Q: The target is a PadR family transcriptional regulator from Caulobacter, or possibly one domain of it.

Target sequence: MASKRKPSAAAQTLLAAFLAGPANWRYGYDLTKETKVGAGTLYPLLDRWARQGLLESEWRAADAPGRPARHAYRLTSAGIVFARTWAISPAVVENLKPSMA

Starting antibody Fv, numbered sequentially along each chain: VH: DVQLQESGPSLVKPSQTLSLTCSVTGDSVADNLWSWIRKFPGNRLEYMGYVNLRGRTTYNPSLKSRISITRDTSKNQYYLDLNSVTTEDTATYYCANLGGEYWGQGTLVTVSA VL: DIVLTQSPATLSVTPGNSVSLSCRASQSIDGLLHWYQQKSHESPRLLIKFADDLDSGIPSRFSGSGSGTDFTLSINSVETEDFGMYFCQQLSGNLFTFGGGTKLEIK

This is the structural model for those sequences.
């Protein structure tokens, strides 16, 4: 079943984080830091959106020695439209931009 | 194994409404976003519009007063209506999912007196 | 309105040689660009997602690069089955518009 209901506030915040760099692959850990959405809420959302075709996931090799490989996530074309519909205001999006330099 | 197929008239008279159906198998119409795209003589593609997961539409501004995209989830179909056609609407019409992974075969619609 | 300008309009090549096709956006589209192939009497076929991600089942001789405004589709060692039209599509705007296309034809 596709998500037809208004997303929760946490979900809207997470969608805004994806829209801050929609072509970029994201990891759940980085998203928890950026959005303050806890892992217990965030990972079920990522899993649901991947099942619904709003996200794609890709297995990525560890980015440091001794760390396990993990899934990266990115919006699909459908996901971009969905996120644009429901993301929170531009001001909140600006505060959620990744601080990666 | 998602498949899309366009159906409808191949000839439409000027000023009439062009009506096309896209039949979807292998996926539910309710579970994806669906587009209409057309290809003019001379190989130019025009994105006409799409319907989202909630049945809301976004249309090309050049067509906004003439275009309607609707869906019927019980028949697993979505539709294009283009009103007040002219010979400039002669094109091959495609249905596709929003991401462009699945396309119908295309149907040539000629607008001629 | 985001305009995609593809060049050249026509590109003639001998099979076995390599080519590059250009797509330029009128404003930054942050890598939100797909590439399609369309052969005569066929529907468009998705080749590359998000500028550089090869779609499943597409031969590895195809590759994409670029970000911002300048994007390139490369075909290494063109095969006879590769001739046809190539289109870019942007996903940054409110609608997902196409470039004017490049025709790849045998030299």

A: The structures and binding changes described here are computed predictions, not measurements.

Q: The first mutant is heavy V29->I + D31->Y + L98->T. V29 has no steady target contact, D31 grazes target M1, and L98 rests against target S77. Is binding lost?

A: Yes, predicted binding declines sharply, and the model cannot place the antibody reliably. Threonine may be too short and polar to replace leucine, but no single edit can be blamed. The starting design remains the parent.

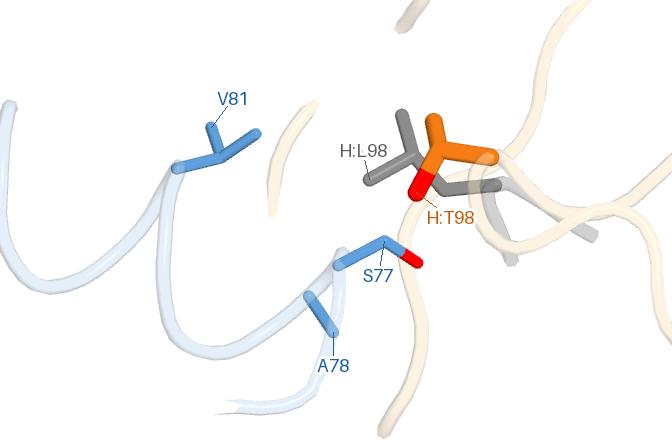
Heavy L98->T near target S77, A78 and V81, with the old side chain gray, the new one orange and target residues blue. Here and below, any dashes link polar atoms that lie close in one sampled model; the description keeps to bonds found in a majority of the models.

Q: Light F50 lies against target R74, T76 and I80. Does binding get worse or better with F50->L?

A: Much worse, most likely, and no dependable pose emerges. A flat aromatic ring probably covers this patch in a way that branched leucine cannot.

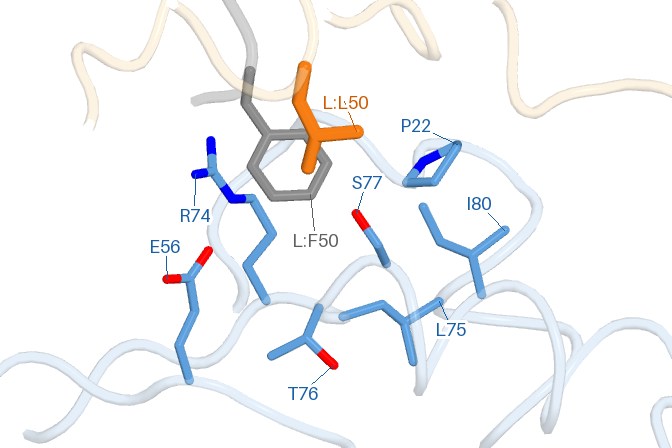
Light F50->L among target residues including R74, T76 and I80.

Q: Light D53 forms a salt bridge with target R74, close to the like-charged target E56. Does D53->E strengthen the hold?

A: No, predicted binding gets weaker, and the pose is uncertain. The charge is unchanged, so the extra length may fit poorly between an attracting and a repelling neighbor.

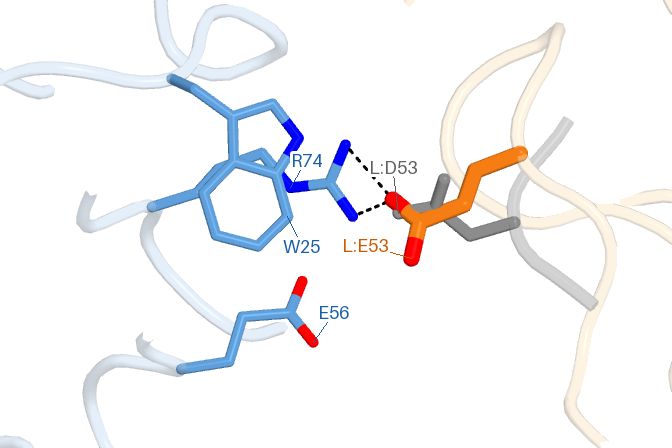
Light D53->E with target W25, E56 and R74.

Q: Heavy A30 just brushes target K4. After A30->D, how well does the antibody bind?

A: Probably about as well as before. The aspartate settles against target M1, but a chain end is often mobile and may offer little grip. The parent stays.

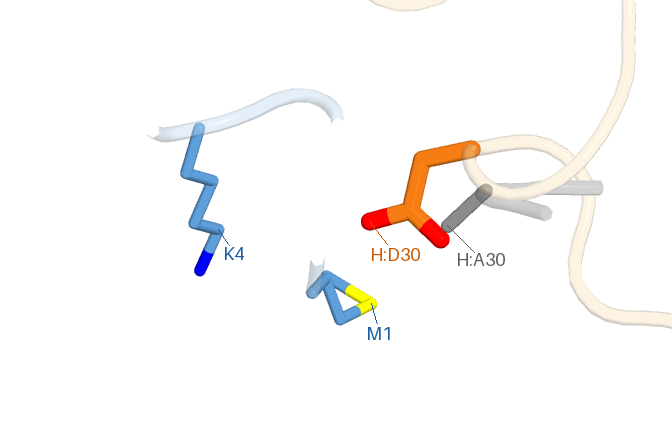
Heavy A30->D with target M1 and K4.

Q: Heavy D31 grazes target M1. Can D31->Y alone out-bind the parent?

A: No, it ties in the prediction and is left behind. Tyrosine leans on M1, while light L32 loses contact with target I80. The tie suggests that the first mutant's decline involved its other edits.

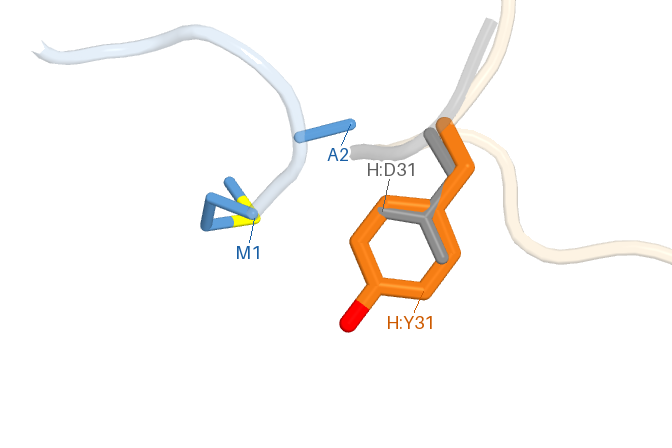
Heavy D31->Y with target M1 and A2.

Q: Light L91, in CDR-L3, sits against target S77, and its backbone hydrogen-bonds to target R84. Does binding go down after L91->V?

A: No, it is predicted to go up, and this mutant becomes the parent. Valine only skims target S77, I80 and R84, so the contacts do not explain the gain. Branching next to the backbone may suit the loop's shape.

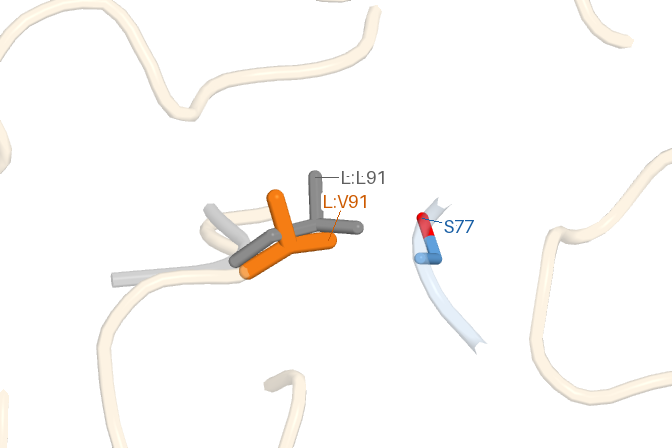
Light L91->V beside target S77.

Q: Heavy Y50 rests on target V81. Is binding lost with Y50->D?

A: Yes, predicted binding drops steeply, with no trustworthy pose. The edit removes a large ring and probably leaves a charge against a nonpolar side chain, where shedding water is costly.

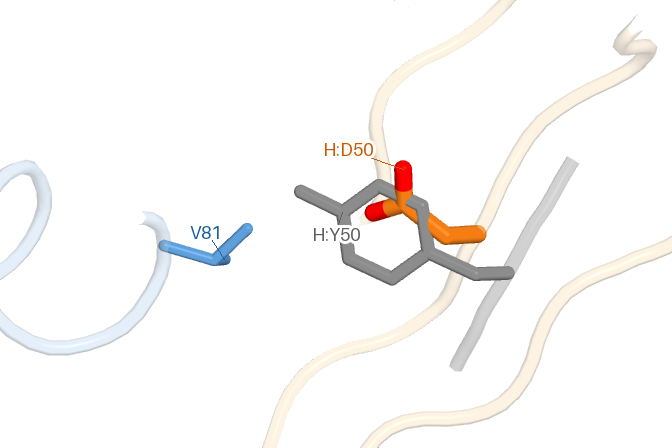
Heavy Y50->D beside target V81.

Q: Light L32 starts out touching target P22, A23 and I80. Is binding worse or better with L32->I?

A: Worse, most likely. Isoleucine touches P22 and I80 but misses A23. The two side chains are equal in size, so leucine's shape seems to fit this nonpolar patch better.

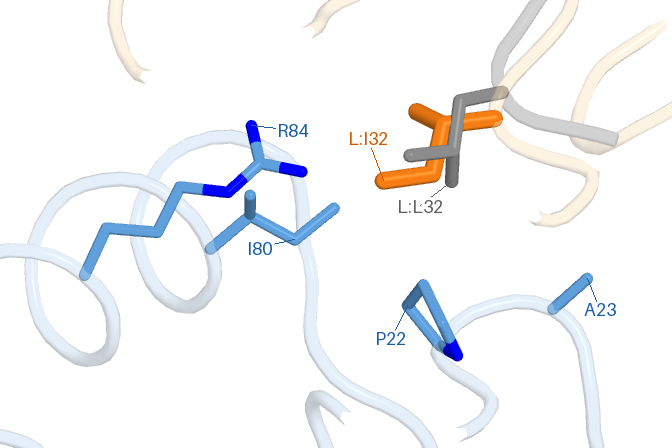
Light L32->I with target P22, A23, I80 and R84.

Q: In the current parent, heavy L53 touches target S3, heavy R54 touches target K4, and heavy L98 touches target S77 and V81. Does heavy L53->F + R54->Y + L98->I strengthen the hold?

A: Yes, it strengthens predicted binding, and all three edits carry forward. F53 reaches target K4, L54 and F82. Y54 lies against target K4 and W86, hydrogen-bonding to W86 and the K4 backbone. I98 meets target S77 and A78, and heavy L33 gains contact with A78. Wider nonpolar coverage and one less positive charge near K4 could both help, though the credit cannot be divided.

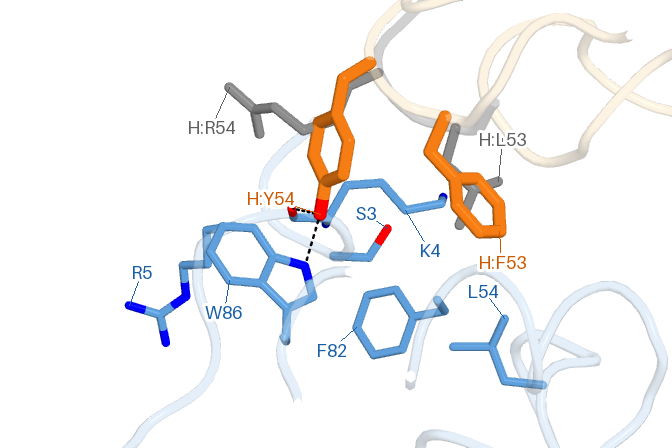
Heavy R54->Y and L53->F among target residues including K4, L54, F82 and W86.

Q: Heavy L33 covers target A78 and V81, heavy Y54 makes those hydrogen bonds, and light D30 brushes target P22. After heavy L33->K + heavy Y54->F + light D30->N, how well does it bind?

A: Probably far less well than before, and the model finds no convincing placement. Lysine brings charge to a nonpolar patch, and phenylalanine lacks tyrosine's hydrogen-bonding hydroxyl. Either could hurt, and the light edit may contribute too.

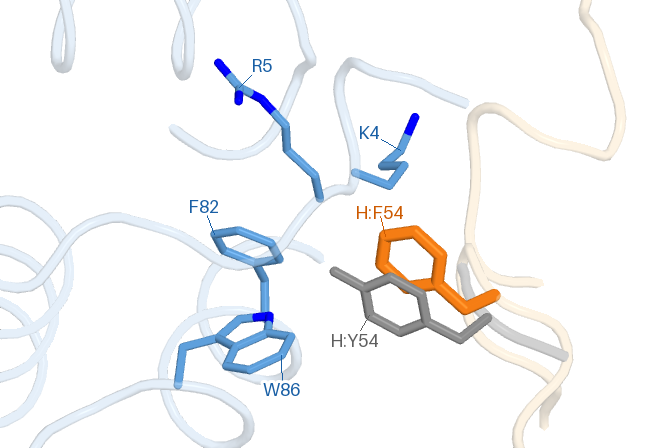
Heavy Y54->F, laid onto the parent's pose, with target K4, R5, F82 and W86.

Q: Heavy D31 now forms a salt bridge with target K4. Can D31->N out-bind the parent?

A: No, the prediction is a tie, so the parent stays. Asparagine makes no steady target contact, while light F50 picks up target A23. The salt bridge seems to be worth little, as is common for charge pairs exposed to water.

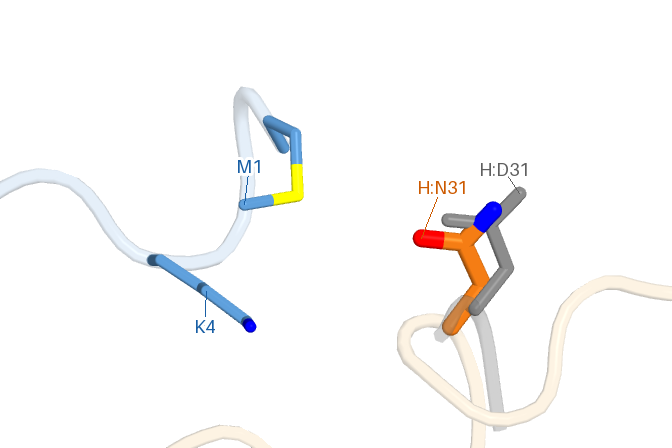
Heavy D31->N with target M1 and K4.

Q: Heavy L33 contacts target A78 and V81, heavy I98 contacts target S77 and A78, and light F50 contacts target R74, T76 and I80. Does binding go down after heavy L33->M + heavy I98->L + light F50->N?

A: Yes, the predicted fall is large. M33 shifts to target V81 and F82, L98 shifts to target A78 and V81, and N50 keeps only R74. Losing the ring is a plausible cause, given light F50->L, but the heavy edits may share the blame.

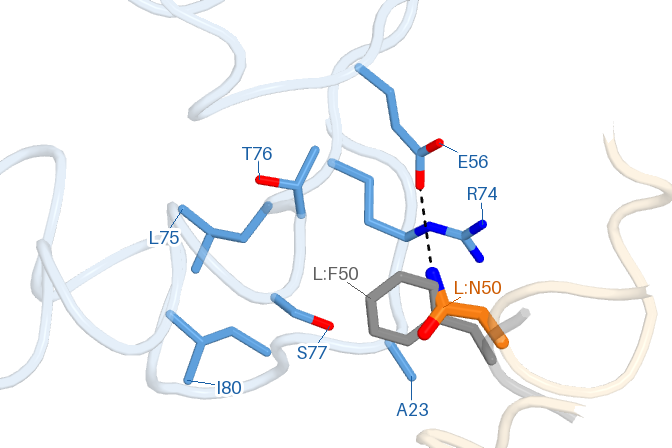
Light F50->N among target residues including R74, T76 and I80.

Q: Heavy G99 skims target S77, light L32 rests on target P22 and A23, and the light S92 backbone hydrogen-bonds to target R84. Is binding lost with heavy G99->V + light L32->V + light S92->D?

A: Yes, predicted binding declines greatly, even though D92 adds a salt bridge to R84. V99 presses against S77, V32 trades A23 for target I80, and light F50 moves from target T76 to A23. Crowding at heavy 99 or the altered fit at light 32 may outweigh the new charge pair.

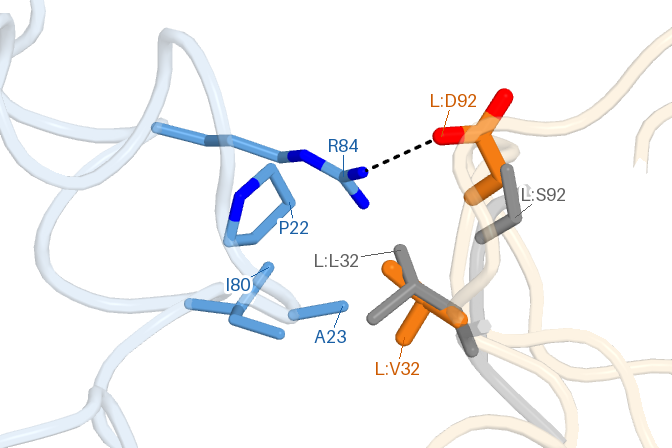
Light L32->V and S92->D with target P22, A23, I80 and R84.

Q: Light V91 lightly touches target S77, I80 and R84. Is binding worse or better with V91->I?

A: Better, most likely, and this becomes the parent. Its own contacts stay faint and do not explain why. Elsewhere, light F50 swaps target T76 for A23, heavy F53 leaves target K4, and heavy R71 nears that like-charged lysine. Isoleucine keeps valine's early branch and may fill the space slightly more fully.

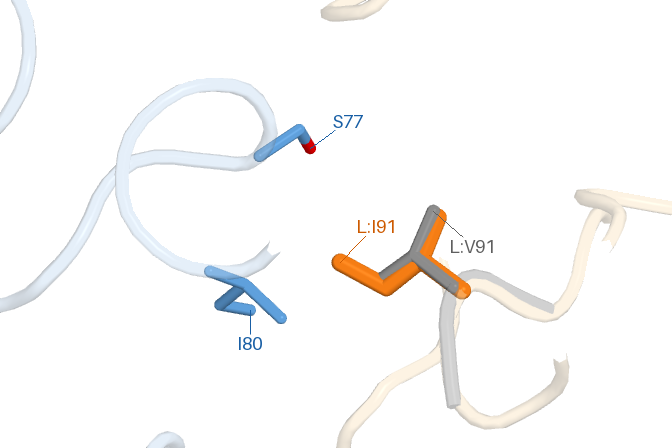
Light V91->I with target S77 and I80.

Q: Heavy Y54 now lies against target K4 and W86, hydrogen-bonding to W86 and the target S3 backbone. The light G93 backbone bonds to target R84, and light F96 grazes target S77 and V81. Does heavy Y54->W + light G93->N + light F96->Y strengthen the hold?

A: No, predicted binding gets much weaker. W54 touches target K4, F82 and W86 but makes neither hydrogen bond. N93 loses its backbone bond, and Y96 only brushes V81 and R84. The missing bonds are a likely cause, though no edit is isolated.

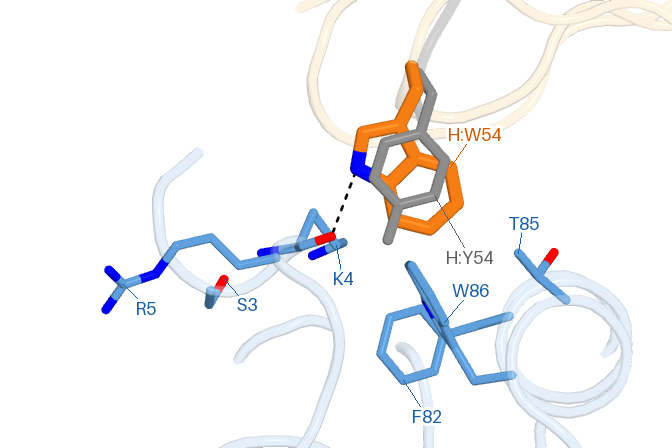
Heavy Y54->W among target residues including S3, K4, F82 and W86.

Q: Heavy F53 nestles against target L54 and F82. After F53->L, how well does it bind?

A: Probably about as well as before, and the parent keeps F53. Leucine touches target K4 and F82, so a ring seems optional here. This hints that the earlier triple gain owed more to heavy Y54 or I98.

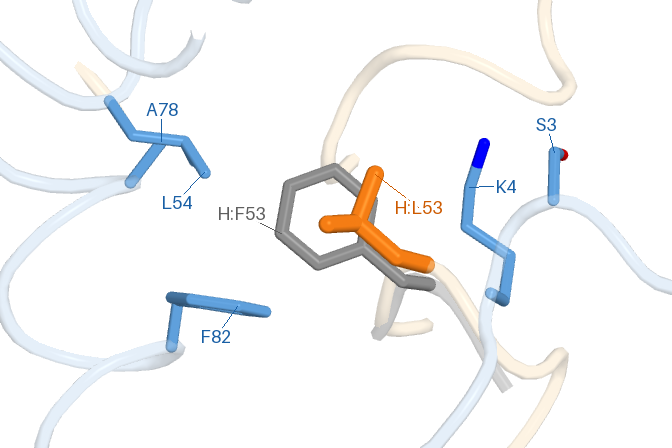
Heavy F53->L with target S3, K4, L54, A78 and F82.

Q: Heavy G99 grazes target S77, light G31 grazes target A23, and light D53 pairs with target R74 near E56. Can heavy G99->S + light G31->A + light D53->E out-bind the parent?

A: No, it is predicted to fall short. S99 and A31 make only faint contacts. E53 keeps the salt bridge but now approaches another acid, target E58. That fits the earlier decline with glutamate alone, although replacing the glycines could also matter.

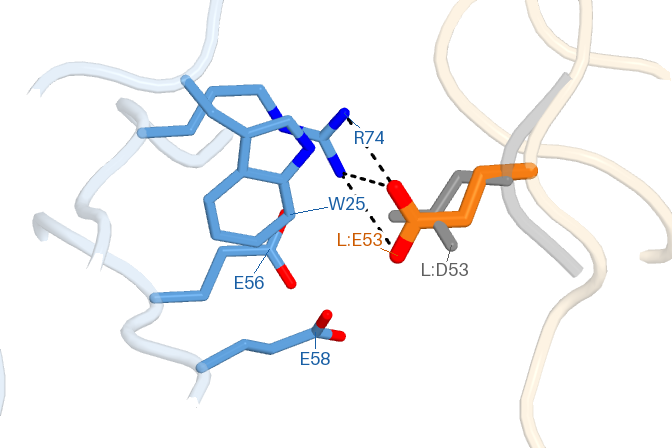
Light D53->E with target W25, E56, E58 and R74.

Q: Light S92 hydrogen-bonds to target R84 through its backbone. Does binding go down after S92->Y?

A: No, it is expected to stay level, so the edit is not kept. The bond survives, as it needs no particular side chain, while heavy Y54 loses its packing against target W86.

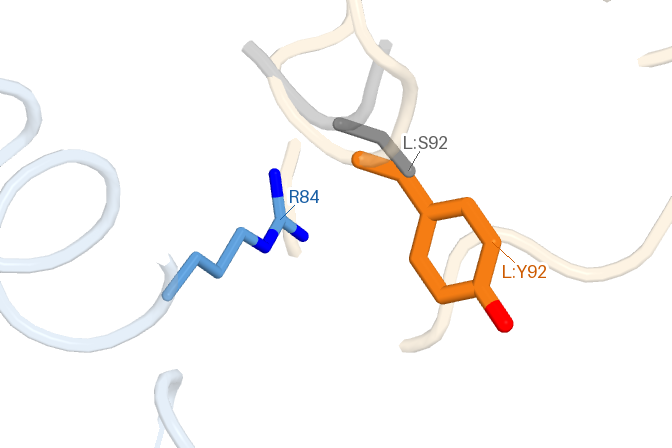
Light S92->Y beside target R84.

Q: Which design is best overall?

A: The one carrying heavy L53->F + R54->Y + L98->I and light L91->I. It is predicted to bind far better than the start, with moderate confidence in the interface.

Its sequence is: VH: DVQLQESGPSLVKPSQTLSLTCSVTGDSVADNLWSWIRKFPGNRLEYMGYVNFYGRTTYNPSLKSRISITRDTSKNQYYLDLNSVTTEDTATYYCANIGGEYWGQGTLVTVSA VL: DIVLTQSPATLSVTPGNSVSLSCRASQSIDGLLHWYQQKSHESPRLLIKFADDLDSGIPSRFSGSGSGTDFTLSINSVETEDFGMYFCQQISGNLFTFGGGTKLEIK

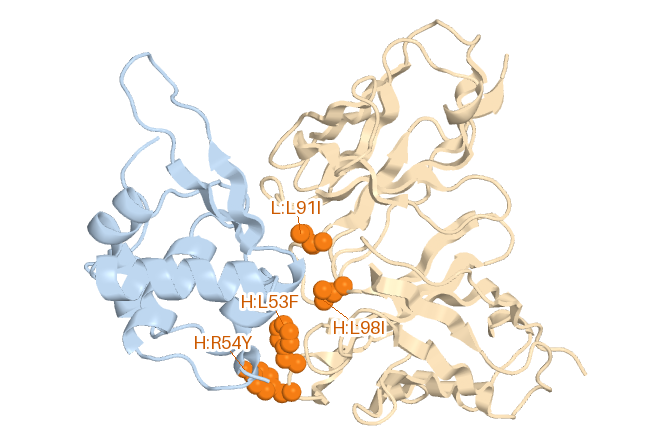
The final complex, with the target pale blue, the antibody pale orange and side chains that differ from the start as orange spheres.

Q: What does this target want from a binder?

A: The predictions favor nonpolar cover for the target helix running from S77 to W86, supplied by heavy L33, Y50 and I98, with phenylalanine or leucine at heavy 53. They favor an aromatic ring at light 50, leucine at light 32, and isoleucine at light 91 ahead of valine and then leucine.

The favored design's polar contacts include heavy Y54 with target W86 and the S3 backbone, light H34 with target S77, light D53 with target R74, light K49 with target E56, and the light 92 and 93 backbone with target R84.

The predictions argue against a charge beside target V81, removing the light 50 ring, or lengthening light D53. On evidence from combined edits only, they also favor keeping heavy Y54, heavy G99 and light G93. Edits at heavy 30 and 31, near the target's N-terminus, bring no predicted gain.